# Side-chain changes in a minibinder against a Mycoplasma DUF1934 protein

The target is a DUF1934 family protein from Mycoplasma nasistruthionis.

Target sequence: MNNKIKFKSVFTTLHDNKQQIIQFDAPLTIEEYPEEGFKQLIFNEPKLNQKNIIELYDNKAIFYTDNTTVELLQEGFGDVTINLTVPNNPNPIVMNWFTKVQEFTVSSNYLNFKYQMYSDKDTEAHTEFDLQIEIYQTEAN

Starting binder sequence: SVRQDVLNILKGLVDFEKKDEVKPKPEPPKAPFVKSLRKEIAKNKDYSEETKKEADEVLKKVQEELEKNPGEDILDAVKKAYDLTPDEIKYLQ

All structures and binding outcomes described here are computer predictions, and none has been measured.

## K25Q

The first round changes Lys25, a binder loop residue in marginal contact with the target's Phe7, Asn52, Thr65 and Phe129. The modelled interaction gets stronger, and K25Q becomes the current lead. Gln25 rests against target Phe63, while the binder's Val22 gains target Glu45 and its Pro24 gains Phe43 and Asn52. A shorter, uncharged side chain probably settles more easily into this partly aromatic site.

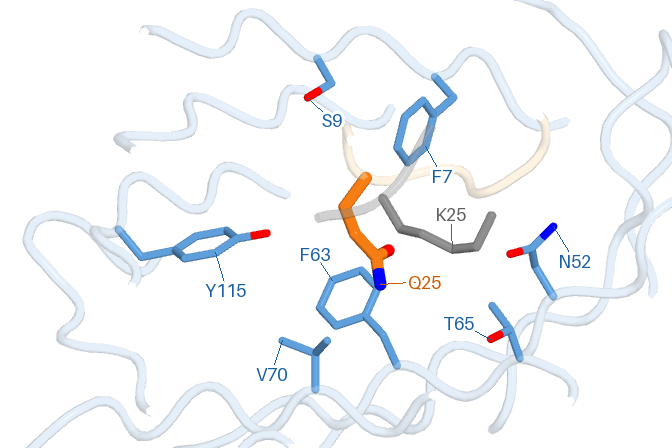
K25Q near target Phe7, Asn52 and Phe63, with the old side chain in gray, the new one in orange and target residues in blue. In every panel, a dashed line is a polar contact in that particular model; the discussion ignores those that don't recur across predictions.

## Y47I

Binder Tyr47, in a loop, forms a hydrogen bond with target Asn89. Replacing it with isoleucine is predicted to be harmless, and the current lead stays as it is. Ile47 cannot make that bond and only grazes target Asn89 and Ile93, which suggests that the bond contributes little.

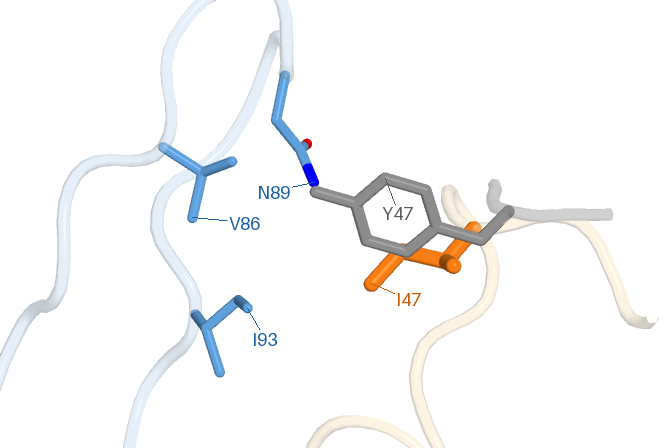
Y47I with target Val86, Asn89 and Ile93.

## K18H

Lys18, in the binder's first helix, lightly brushes target Leu48. With histidine here, predicted binding is about the same, so the change is not kept. His18 makes no lasting contact, although binder Val22 picks up target Ile22. The position appears too peripheral to matter much.

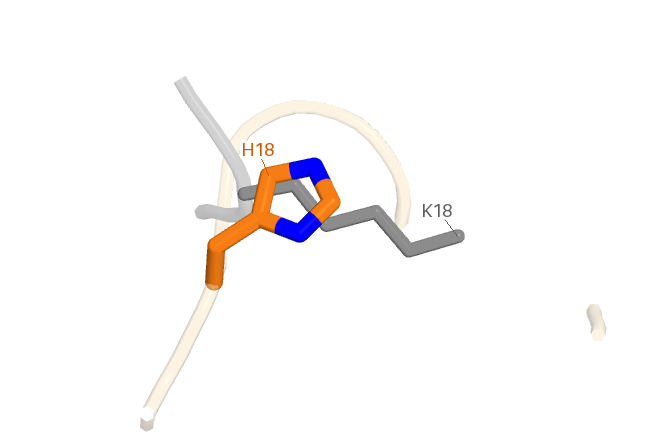
K18H, with no target residue close enough to be drawn.

## P70A

This round puts alanine in place of Pro70, a binder loop residue just within reach of target Asp16. The modelled interaction is essentially unchanged, and the current lead stands. Ala70 has no persistent partner, and binder Pro24 loses target Phe43. Neither that contact nor the proline ring at position 70 seems essential.

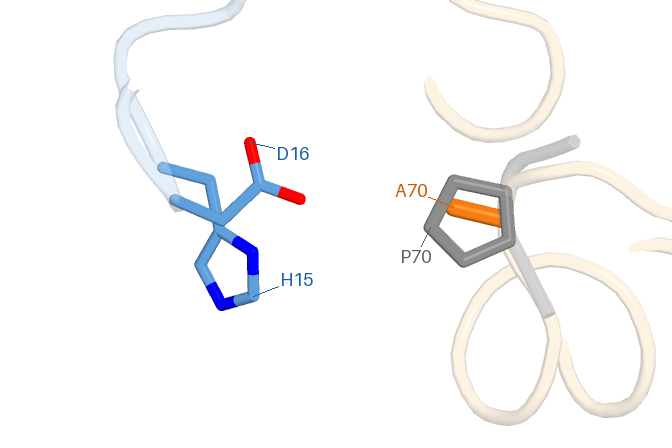
P70A with target His15 and Asp16.

## I41H

Ile41, in the binder's second helix, makes only glancing contact with target Ile93. The histidine variant is predicted to bind more weakly and is dropped. His41 does not engage the target. Binder Pro70 gains target His15, but Pro24 loses target Phe43 and Pro29 loses target Thr127. These scattered shifts offer no clear explanation, though a polar ring may support the helix less well than isoleucine does.

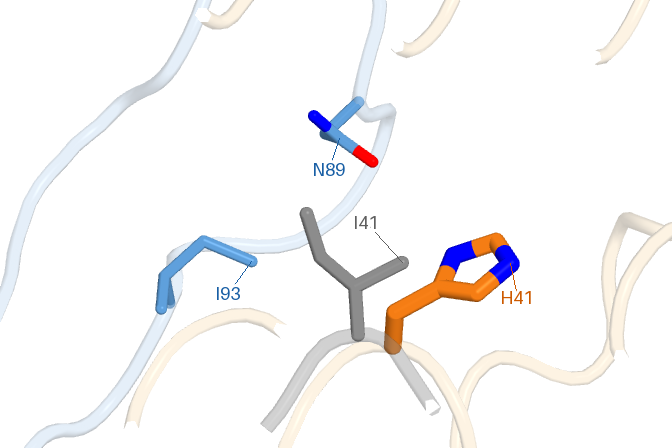
I41H with target Asn89 and Ile93.

## S36W

Binder Ser36, also in the second helix, lies against target Met95 and Trp97 and forms a hydrogen bond with the latter. Changing it to tryptophan makes the modelled interaction much weaker, and serine is retained.

Trp36 spreads across target Val94, Met95, Asn96, Trp97 and Ser119, and binder Leu37 gains Met95, but the hydrogen bond is gone. The likely reading is that a small polar residue lets the helix sit close to this strand, and broader contact from a bulky ring cannot replace that fit.

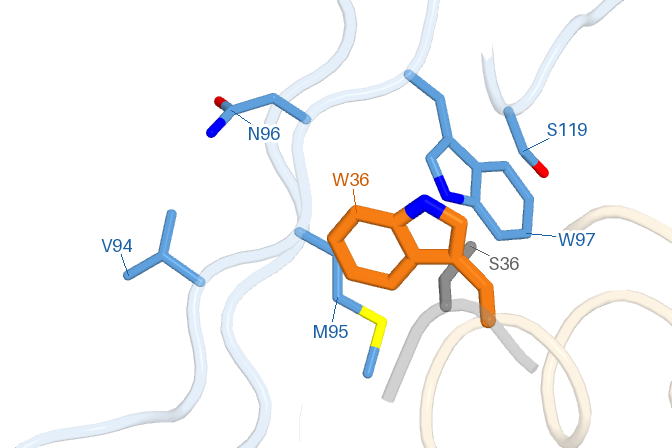
S36W with target Val94, Met95, Asn96, Trp97 and Ser119.

## L37R

The neighboring binder residue, Leu37, nestles against target Leu84 and Ile93. Arginine in its place is predicted to be severely harmful and is rejected. The model cannot place this variant on the target with confidence, so there are no new contacts to interpret. A long, charged side chain is probably a poor match for a hydrophobic patch that offers nothing to compensate for burying the charge.

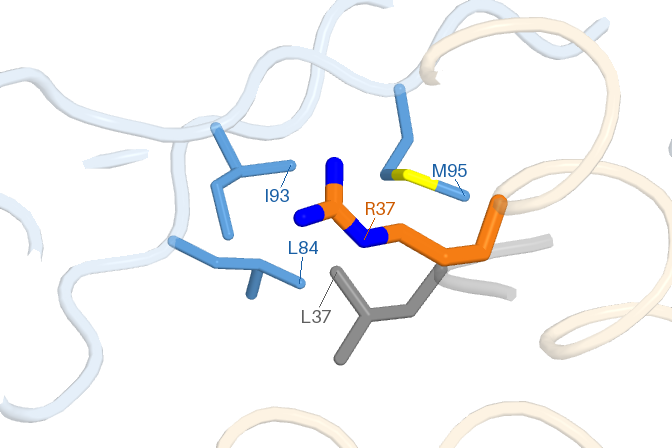
L37R with target Leu84, Ile93 and Met95.

## E27R

Glu27, in the binder loop between the first two helices, has no consistent contact with the target. The arginine variant is predicted to bind more tightly, and E27R joins K25Q in the current lead.

Arg27 skims target Phe11, Gln20 and Phe129. Elsewhere, binder Phe16 gains target Thr68, and binder Lys19 forms a salt bridge with target Asp66. Arginine may suit the nearby aromatic rings better than a carboxylate does, but its own contacts are light, so part of the benefit could be indirect.

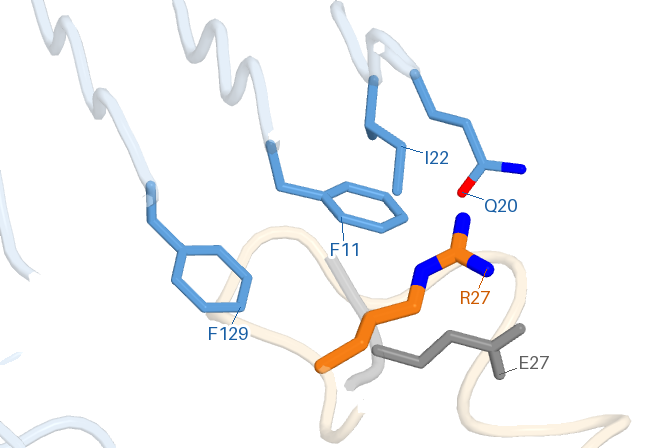
E27R with target Phe11, Gln20, Ile22 and Phe129.

## E21Y

Binder Glu21, late in the first helix, only just reaches target Ile22. With tyrosine here the modelled interaction gets weaker, and the current lead keeps its glutamate. Tyr21 finds no stable partner, and the binder loses both the Phe16 contact with target Thr68 and the Lys19 salt bridge to target Asp66. The ring apparently adds nothing and may unsettle this end of the helix.

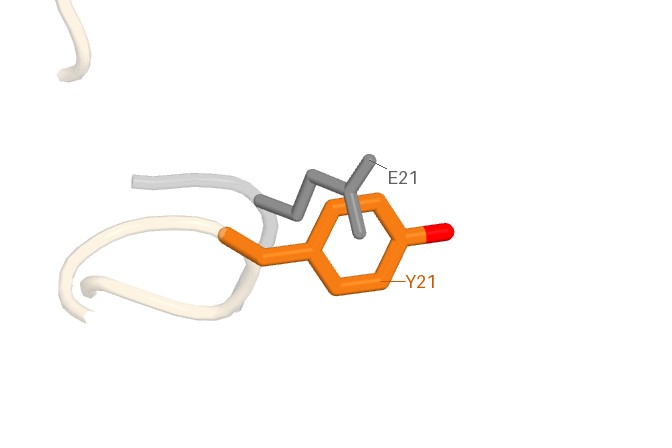
E21Y, with no target residue near enough to be drawn.

## K19M

This change replaces binder Lys19, the first-helix partner of target Asp66, with methionine. Predicted binding holds roughly level, and the change is not adopted. Met19 merely brushes target Asn67, the salt bridge disappears, and binder Phe16 loses target Thr68. Both contacts therefore look dispensable, and their loss is unlikely by itself to explain the E21Y result.

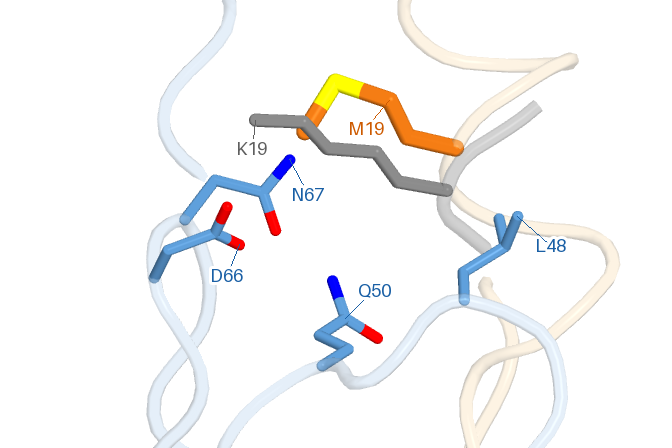
K19M with target Leu48, Gln50, Asp66 and Asn67.

## L37Y

Binder Leu37, seated against target Leu84 and Ile93, is now changed to tyrosine. The variant is predicted to bind more weakly, and leucine stays. Tyr37 keeps both partners and adds target Met95, while binder Ile41 closes on target Ile93. Farther away, binder Phe16 loses target Thr68 and binder Val22 loses target Glu45.

Tyrosine costs less than arginine, plausibly because its ring is largely nonpolar. Both results fit a site that prefers a compact aliphatic residue to a larger one with a polar tip.

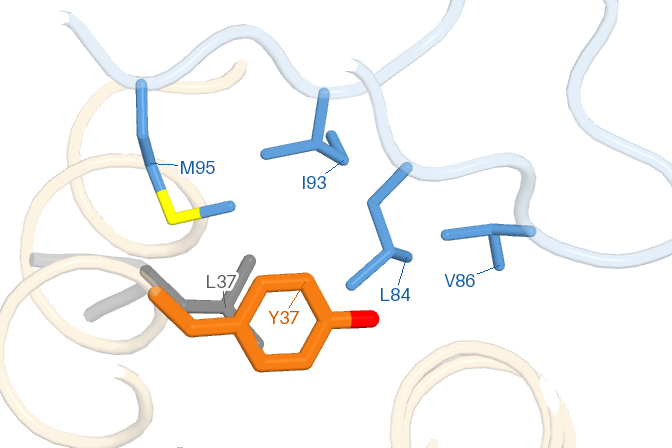
L37Y with target Leu84, Val86, Ile93 and Met95.

## G12T

Gly12, in the binder's first helix, sits in light contact with target Leu84, Thr85 and Pro87. Threonine here makes the modelled interaction far weaker and is not carried forward.

Thr12 presses against target Leu84 and Val86 and forms a hydrogen bond with the Thr85 backbone. However, binder Lys11 loses target Pro87, and binder Phe16 loses target Asn67 and Thr68. Glycine probably allows a close approach that a branched side chain obstructs, so the new local contacts come at the expense of the helix's overall seating.

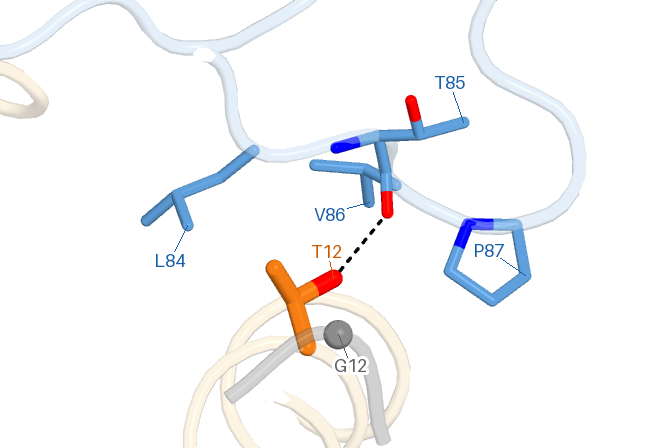
G12T with target Leu84, Thr85, Val86 and Pro87.

## P26S

Binder Pro26, between Gln25 and Arg27 in the loop, lies against target Tyr115 and Phe129. The serine variant is predicted to bind much more tightly, and P26S is added to the current lead.

Ser26 itself has only faint contact with target Thr68, Val70, Met117 and Phe129, but the surrounding interface rearranges. Binder Glu21 forms a salt bridge with target Lys47, and binder Lys23 forms one with target Asp66. Binder Pro24 trades target Phe24 and Asn52 for Ser9, and binder Phe16 loses target Thr68. Because proline restricts the backbone, its removal may free the loop to follow the target's surface more closely.

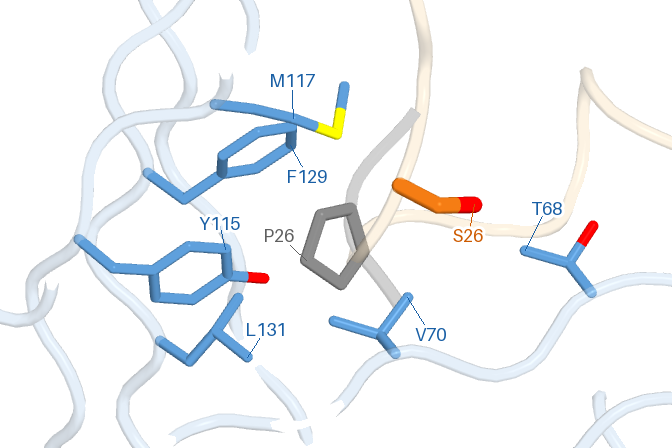
P26S with target Thr68, Val70, Tyr115, Met117 and Phe129.

## I9V

Ile9, in the binder's first helix, grazes target Val86. Shortening it to valine is predicted to be harmless but brings no gain, so the current lead is unchanged. Val9 keeps the same light contact, suggesting that isoleucine's extra carbon does little at the interface.

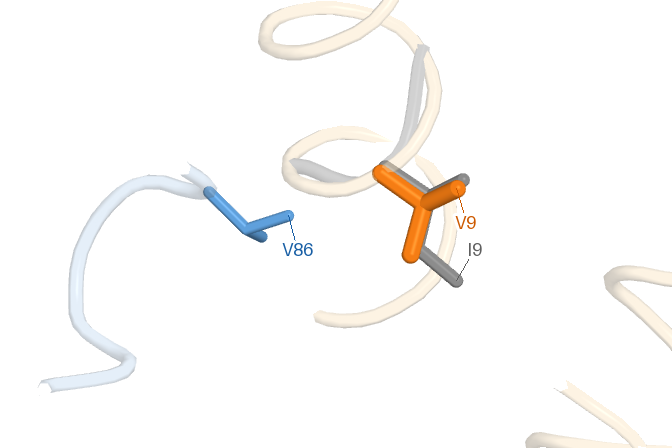
I9V with target Val86.

## N8D

Binder Asn8, in the same helix, rests on target Pro87 and forms a hydrogen bond with its backbone. Aspartate leaves the modelled interaction about as strong as before and is not kept. Asp8 stays against Pro87 but bonds to target Asn88 instead. It cannot donate a hydrogen bond as asparagine does, and accepting one from the adjacent residue seems to be an even exchange.

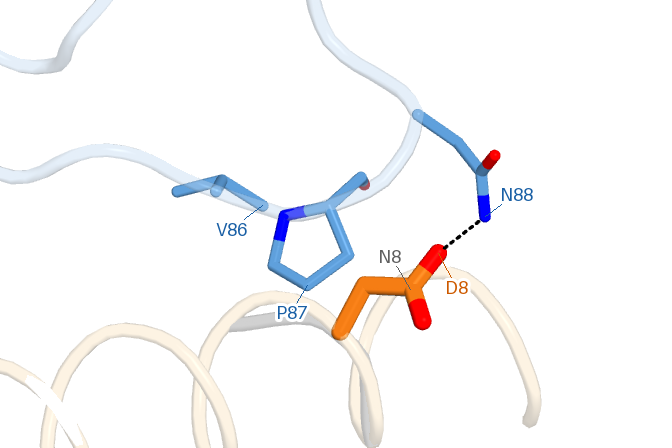
N8D with target Val86, Pro87 and Asn88.

## K11I

One helical turn along, binder Lys11 also leans on target Pro87. The isoleucine variant is predicted to bind about equally well, and the current lead stands. Ile11 preserves the Pro87 contact, while binder Lys19 loses its salt bridge to target Asp66. Position 11 probably contributes through its hydrocarbon surface, which either residue can supply.

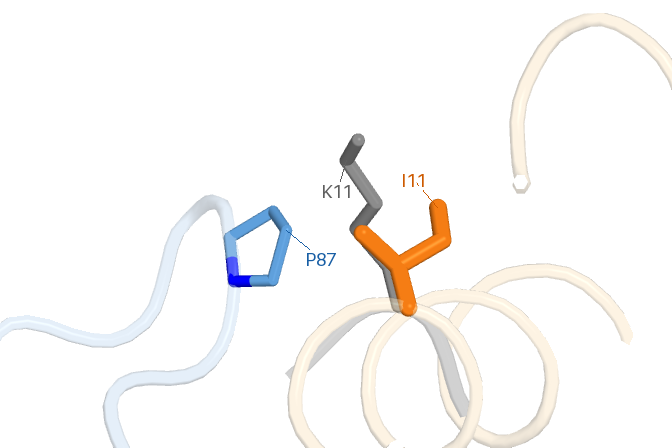
K11I with target Pro87.

## P28V

Binder Pro28, in the loop, sits against target Trp97 and Met117. Valine here is predicted to be harmful and is discarded. Val28 keeps Trp97 but not Met117. Binder Arg27 gains a hydrogen bond to target Gln20, while binder Pro24 loses target Ser9 and binder Ser36 loses target Met95. A nonpolar residue of similar size apparently cannot reproduce the proline's shape or backbone restraint.

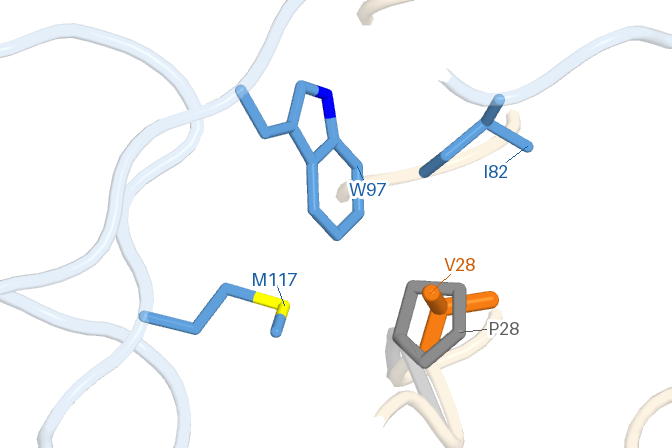
P28V with target Ile82, Trp97 and Met117.

## P28S

This round exchanges the same binder proline, with its contacts to target Trp97 and Met117, for serine. The modelled interaction gets weaker, and Pro28 remains. Ser28 also keeps only Trp97. Binder Lys23, Arg27 and Pro29 gain target Thr68, Gln20 and Phe11, respectively, but binder Phe16 loses target Asn67, and the salt bridges from binder Glu21 and Lys23 both break.

A nonpolar and a polar replacement each give up Met117, which points to a role for the proline ring itself. The serine substitution that is predicted to help at position 26 does not transfer to position 28.

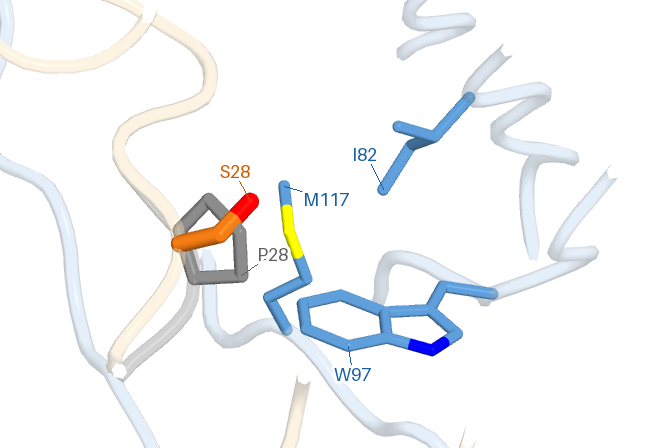
P28S with target Ile82, Trp97 and Met117.

## The resulting design

The best design carries K25Q, P26S and E27R, three adjacent changes in one loop. It has a confidently modelled interface and is predicted to bind much more tightly than the starting binder.

Final binder sequence: SVRQDVLNILKGLVDFEKKDEVKPQSRPPKAPFVKSLRKEIAKNKDYSEETKKEADEVLKKVQEELEKNPGEDILDAVKKAYDLTPDEIKYLQ

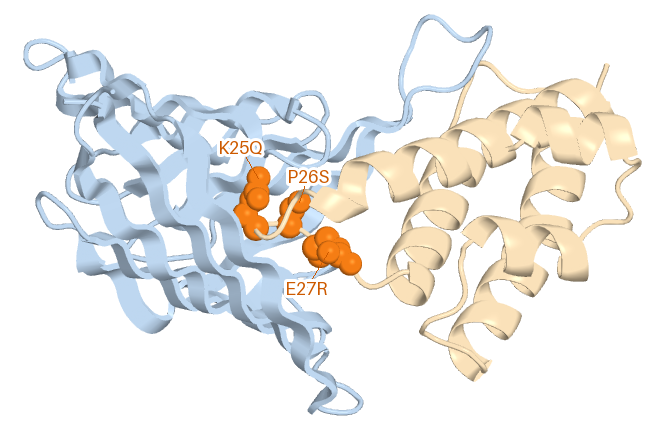
The whole final complex, with the target in pale blue, the binder in pale orange and the side chains that differ from the start as orange spheres.

## What the predictions favor for this target

The modelled interface rests on a hydrophobic target surface formed by Ile82, Leu84, Ile93, Met95 and Trp97. The binder covers it with Phe16, Phe33, Ser36, Leu37 and Glu40. The predictions favor a small hydrogen-bonding residue at binder position 36 and a compact aliphatic one at 37, with glycine at 12 where the first helix approaches the target. Phe16, Phe33 and Glu40 are never varied, so their importance is inferred from contacts alone.

In the binder loop, the predictions favor uncharged Gln25 against target Phe63, a small, more flexible Ser26, and Arg27 beside target Phe11. In the final model, the backbones of binder Pro24 and Gln25 form hydrogen bonds with target Ser9 and Tyr115, and binder Glu21 and Lys23 pair with target Lys47 and Asp66. Proline is preferred at position 28, against target Trp97 and Met117. Binder positions 8, 9, 11, 18, 19, 47 and 70 each tolerate the one substitution tried.

The predictions argue against added bulk at binder positions 12 and 36, charge or a large polar ring at 37, tyrosine at 21, histidine at 41 and loss of the proline at 28. Extra contacts from a larger side chain are a poor guide here, because the designs predicted to bind best leave the close-fitting helices intact and adjust the loop between them.